# Tuning a helical minibinder against RecX

The surface in question was a mostly helical patch on the regulatory protein RecX from Pelosinus. A tryptophan, two tyrosines and several aliphatic side chains offered places for hydrophobic packing. Around them lay polar and charged residues, along with stretches of loop whose backbone was available for hydrogen bonding.

Target sequence: MMSQLTSQKDVWQASLHLIARRPHSECELQQKLHYKDYSYDSIENVIQRLREYGYINDDELAKNLFNKYLQAGKYSLKQINFKMKQRGIPDAIIHNIISACDKEEWQSALKIVNIRFKIVDATTKEKIYRYLATKGFSSTSISKVIQHLYQSENNF

Starting binder, 69 residues: MSELEKLEIEARNVLGDMKALKKIYIRQMKFLGNSDPEKAKEIKKRYLDYMKELIQEYEELIEQIKELE

The binder met this patch with two helices. Helix 1 did most of the covering, lying across target residues that included L16, I19, A20 and Y55, while helix 2 reached the target's K9, W12 and E60.

All structures here were predicted, and every binding outcome was computed from them rather than measured. A script chose the mutations, and each variant was built on and compared with the best design so far, called the baseline.

## 1. Q28D

With Q28D, computed binding went down sharply. In the starting design, Q28 on binder helix 1 hydrogen-bonded to the backbone of target G54 and rested against target Y55. The aspartate variant could not be placed reliably on RecX, so there were no new contacts to inspect. Aspartate is shorter than glutamine, negatively charged and unable to donate a hydrogen bond in its usual state, any of which could make it a poor partner for this loop. The starting design remained the baseline.

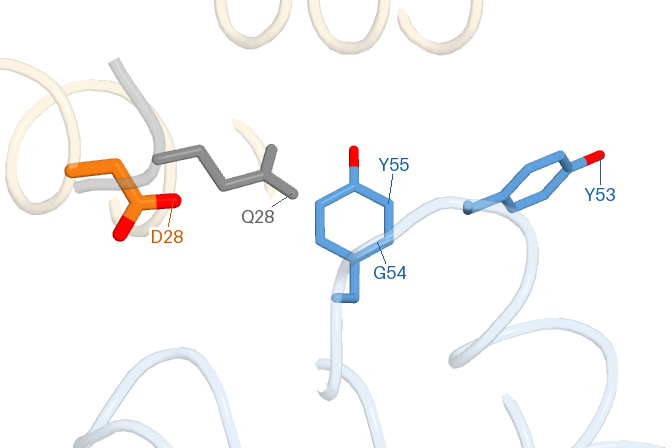
Q28D beside target Y53, G54 and Y55, with the old side chain in gray, the new one in orange and target residues in blue. Dashes in these pictures mark polar contacts in a single prediction; the description keeps to bonds found in a majority of the models.

## 2. L21V

L21V came out ahead in the prediction and became the baseline. Leucine at this helix 1 position had leaned on target Y55, whereas the smaller valine met target L16. Binder Q28 also lost its packing against Y55. A compact hydrophobic side chain may have let the helix settle more comfortably, although the change of partners alone did not establish why the design improved.

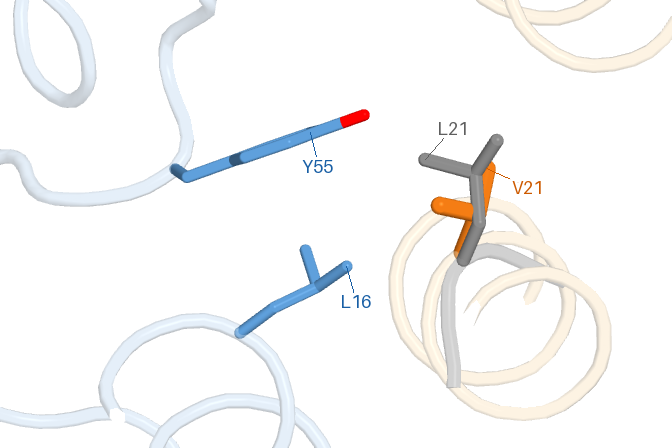
L21V with target L16 and Y55.

## 3. F31Y

F31Y left computed binding about where it was. On helix 1, the baseline's phenylalanine lay against target N64. Tyrosine kept that contact and also reached target P23. The site apparently had room for the added hydroxyl but little use for it, and the mutation was not kept.

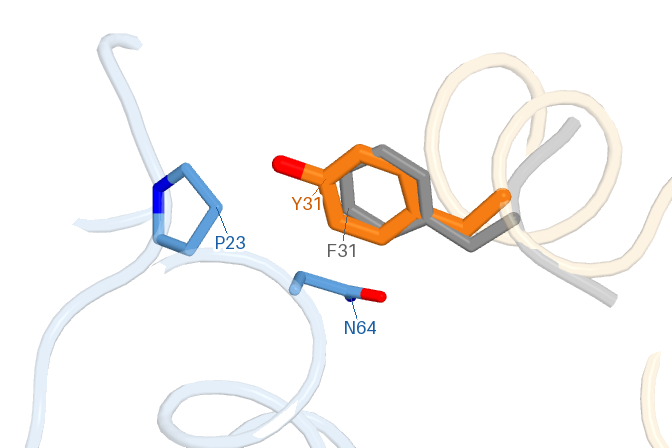
F31Y with target P23 and N64.

## 4. I24T

The I24T variant fell far behind in the prediction and was discarded. I24 on helix 1 had nestled among target I19, A20 and Y55, and with threonine there the binder had no dependable modelled placement. Threonine branches like isoleucine but is smaller and carries a hydroxyl. It probably filled this hydrophobic spot poorly while bringing in a polar group that is costly to bury.

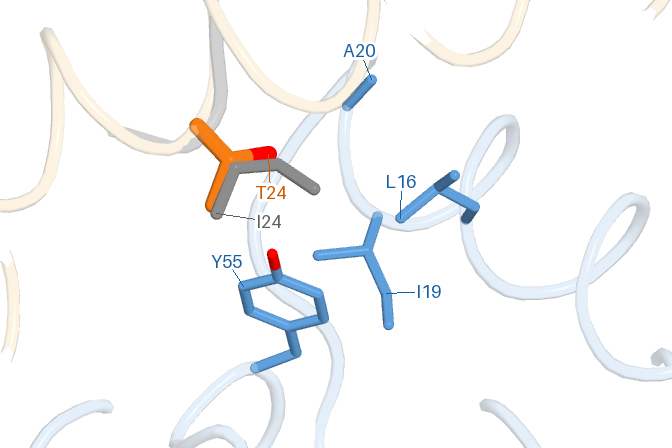
I24T, with the variant laid onto the earlier design's pose, beside target L16, I19, A20 and Y55.

## 5. K23E + R46P

Computed binding dropped steeply with K23E + R46P. On helix 1, K23 had rested on target A20, which the glutamate only grazed. On helix 2, R46 had lain against target Y53 and hydrogen-bonded to its backbone, while proline made no lasting contact with RecX.

Proline lacks the backbone NH that a helix relies on, so it may have distorted helix 2. However, the charge reversal at binder position 23 came with it, and their effects could not be separated. Neither was carried forward.

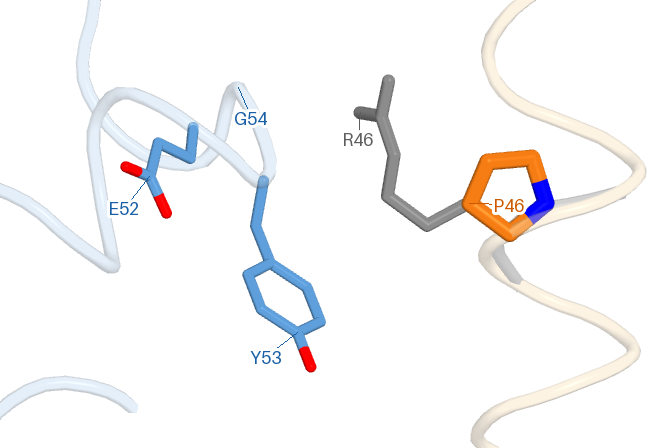
R46P with target E52, Y53 and G54.

## 6. Y50Q + E57D

Y50Q + E57D came out far behind the baseline in the prediction. Both positions sat on helix 2. Y50 had hydrogen-bonded to target W12 and packed against W12 and Y53. Glutamine stayed by Y53 and gained packing and a hydrogen bond with target Y55, but lost W12. Meanwhile, shortening binder E57 to aspartate removed its salt bridge to target K9. Either loss could have outweighed the new bond, and the pair was dropped.

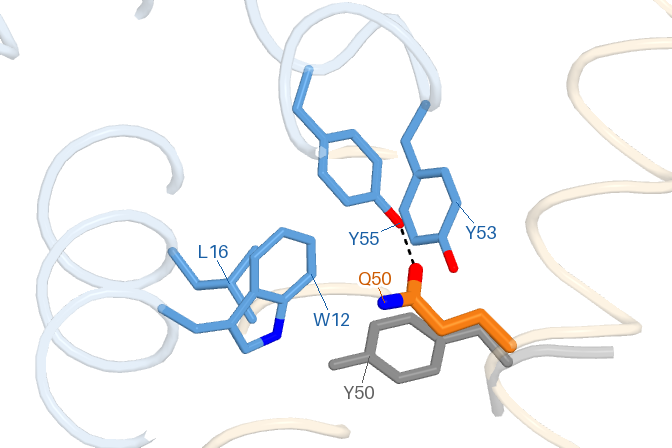
Y50Q with target W12, L16, Y53 and Y55.

## 7. D17N

Computed binding went up with D17N, which joined L21V in the baseline. The helix 1 aspartate had hydrogen-bonded to target Q13 and H17 while touching Q13 and L16. Asparagine kept the packing without those hydrogen bonds, so the contacts did not explain the gain. One possibility is that a neutral amide was easier than a charged carboxylate to shield from water beside the target's leucine.

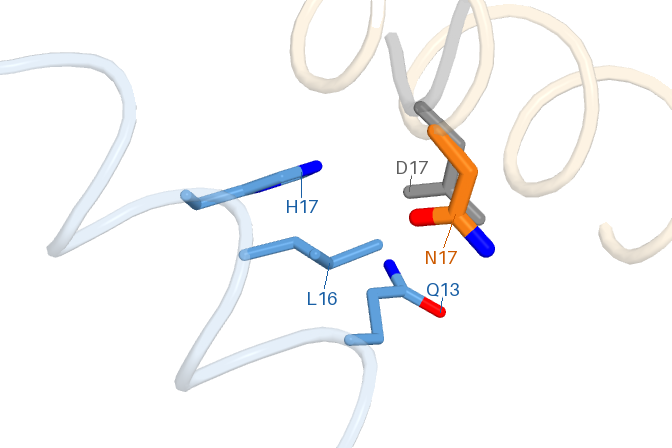
D17N with target Q13, L16 and H17.

## 8. R27Y

R27Y finished roughly level with the baseline in the prediction. From helix 1, arginine had hydrogen-bonded to the backbone of target I19 and A20 and stretched along target loop residues R22 and P23. Tyrosine retained the bond to I19 and packed against I19, A20, R22 and P23, and binder F31 also gained contact with P23. Broader packing may have offset the lost hydrogen bond. R27 stayed.

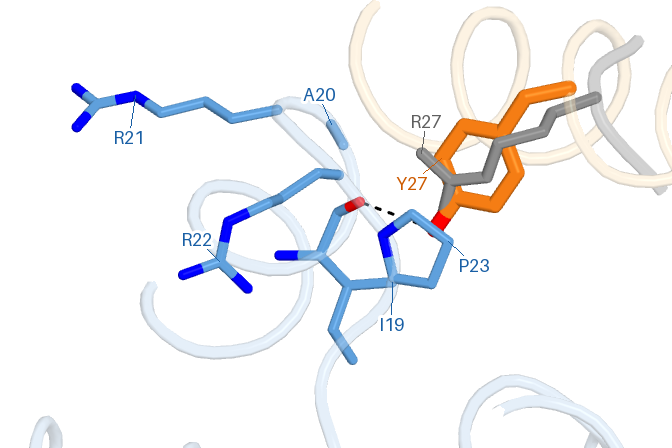
R27Y with target I19, A20, R21, R22 and P23.

## 9. I24F

I24F sent computed binding down. The ring kept isoleucine's partners, target I19, A20 and Y55, and added L16. Elsewhere, binder K23 and Q28 gained hydrogen bonds to the backbone of target A20 and Y53, respectively. Binder F31 met target E60, while binder K39 lost its salt bridge to that glutamate.

These scattered changes suggested that the interface had shifted to accommodate the ring. Together with I24T, the result pointed to a site sensitive to size and shape as well as hydrophobicity. Isoleucine was retained.

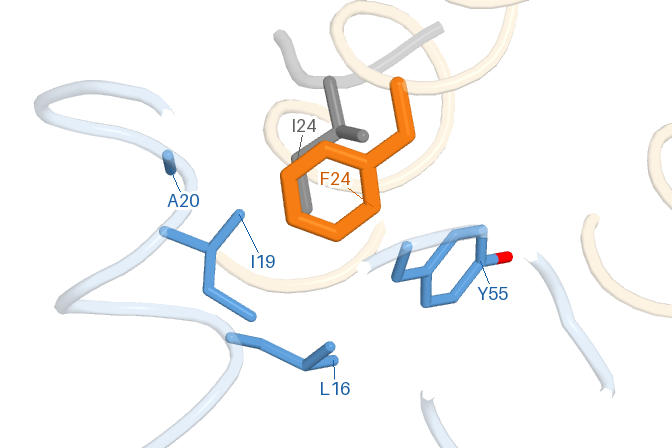
I24F with target L16, I19, A20 and Y55.

## 10. E63A

E63A made no real difference to computed binding. Neither glutamate nor alanine at this helix 2 position had a persistent contact with the target, and both suit a helix, which probably explained the indifference. The baseline kept E63.

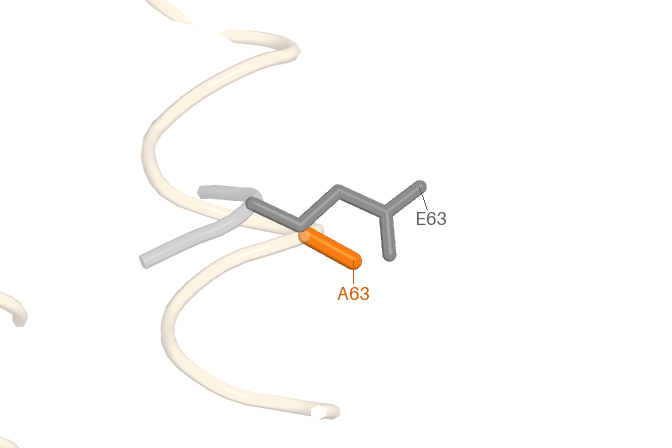
E63A, with no target residue close enough to be drawn.

## 11. A20V + E57Q

A20V + E57Q lowered computed binding by a large margin. The binder's A20, on helix 1, had sat against target L16. Valine touched target H17 and A20 as well, but binder N13 lost its packing on target Q13, and binder N17 lost its packing on L16. On helix 2, E57 had only brushed target K9 in this baseline, and glutamine found no regular partner.

The bulkier valine may have propped part of helix 1 away from RecX, though no variant tested it alone. Both mutations were set aside.

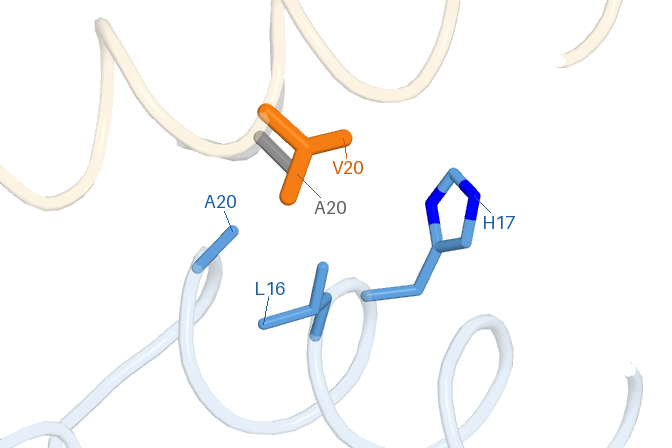
Binder mutation A20V with target L16, H17 and A20.

## 12. Y50F

In the prediction, Y50F came out behind. Removing the hydroxyl eliminated the hydrogen bond to target W12. The ring still touched W12, but exchanged target Y53 for L16 and Y55. The hydroxyl therefore seemed useful, whether for the bond itself or for holding the ring in position, and Y50 remained in the baseline.

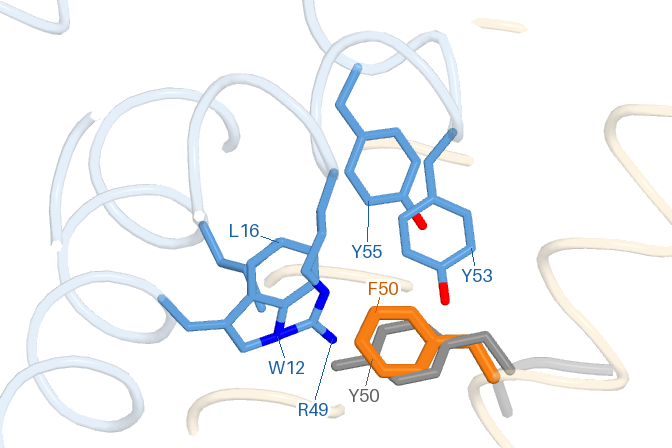
Y50F with target W12, L16, R49, Y53 and Y55.

## 13. R46H + Y50F

With R46H + Y50F, computed binding went far down. Histidine lay against target Y53, as arginine had. Phenylalanine contacted target W12, L16, Y53 and Y55, again without the hydrogen bond to W12. Because Y50F alone had cost less against the same baseline, R46H appeared to add a penalty, at least in this combination. The contacts gave no clear reason for it, and neither mutation was kept.

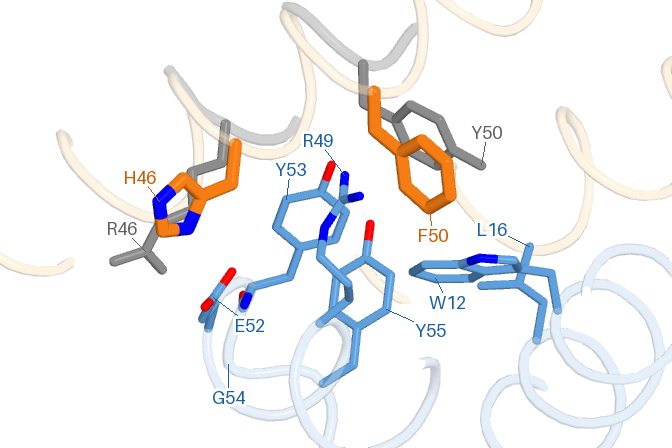
R46H and Y50F with target W12, L16, R49, E52, Y53, G54 and Y55.

## 14. N13T + Y50K

N13T + Y50K trailed the baseline by a wide margin in the prediction. On helix 1, N13 had packed against target Q13, which threonine scarcely reached. Lysine at binder position 50 gave up tyrosine's contacts with target W12 and Y53 and placed a positive charge near target R49. Lost aromatic packing and charge repulsion were plausible causes, though N13T may have contributed. The baseline was unchanged.

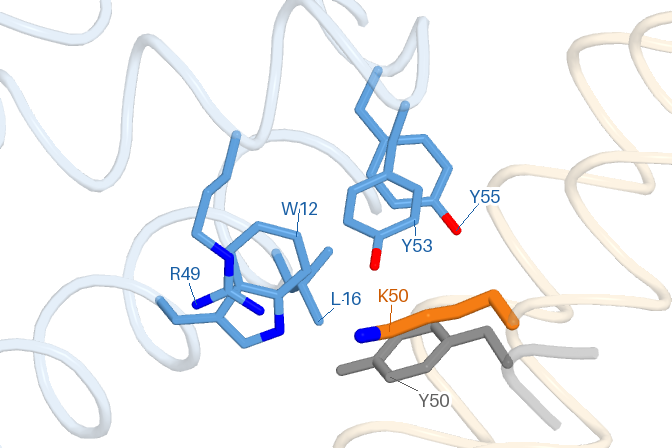
Y50K with target W12, L16, R49, Y53 and Y55.

## 15. F31Q + R46K

F31Q + R46K came out ahead in the prediction, and both mutations entered the baseline. By this point binder F31 only skimmed target N64, and glutamine made similarly faint contact with target P23 and N64. At binder position 46, arginine's packing on target Y53 gave way to a hydrogen bond from lysine to the backbone of target E52. That bond may have helped, as may replacing a little-used hydrophobic ring with a polar group, but neither mutation was tested separately.

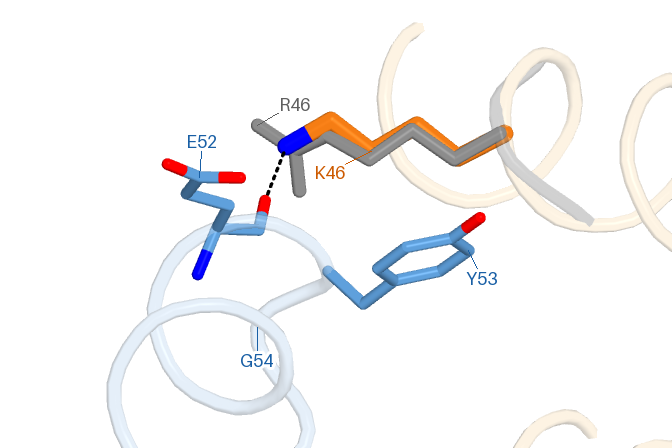
R46K with target E52, Y53 and G54.

## 16. I43V

Computed binding held about steady with I43V. Neither side chain at this helix 2 position engaged RecX consistently, so trimming a carbon presumably mattered little to the interface. The mutation was not adopted.

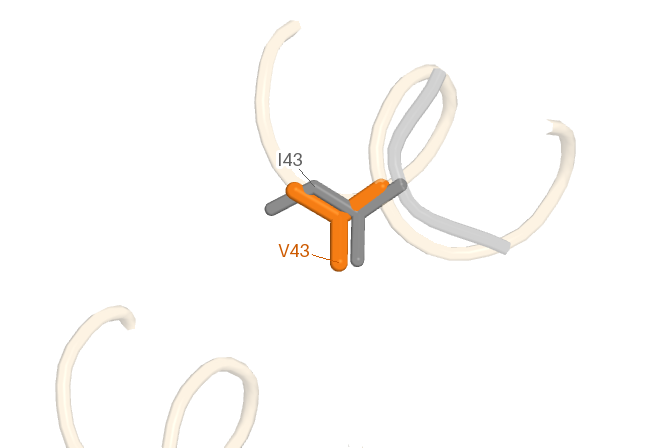
I43V, with no target residue near enough to be shown.

## The resulting design

The best design was variant 15, carrying D17N + L21V + F31Q + R46K. It came out far ahead of the starting binder in the prediction, with a confidently modelled interface.

Final sequence: MSELEKLEIEARNVLGNMKAVKKIYIRQMKQLGNSDPEKAKEIKKKYLDYMKELIQEYEELIEQIKELE

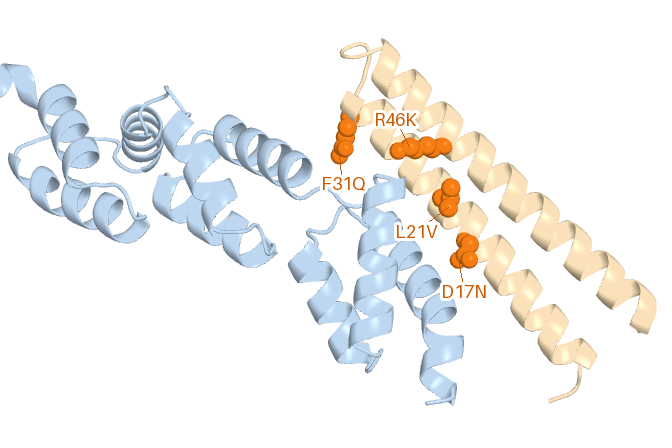
The whole final complex, with the target in pale blue, the binder in pale orange and side chains that differ from the start as orange spheres.

## What RecX wanted from a binder

The predictions depended most clearly on binder positions 24, 28 and 50. They favored isoleucine at 24, a medium-sized hydrophobic side chain against target I19, A20 and Y55. At 28 they favored glutamine, whose neutral amide reached the backbone of target G54. At 50 they favored tyrosine, with its ring against target W12 and Y53 and its hydroxyl bonded to W12.

Around these anchors, the predictions preferred neutral asparagine at binder position 17 and compact valine at 21. Lysine at 46, bonded to the backbone of target E52, was favored together with glutamine at 31. Position 27 accepted arginine or tyrosine, each able to bond to the target backbone and lie along the loop. The best model also kept a small alanine at binder position 20, and had salt bridges from binder E10 and K39 to target K9 and E60, respectively, though neither of those binder residues was varied.

The predictions argued against threonine or phenylalanine at 24, aspartate at 28 and losing the hydroxyl at 50. Paired mutations gave less certain warnings against extra bulk at 20, proline or histidine at 46 and a positive charge near target R49. Overall, they favored side chains matched in size and polarity to their site over those that simply touched more of RecX.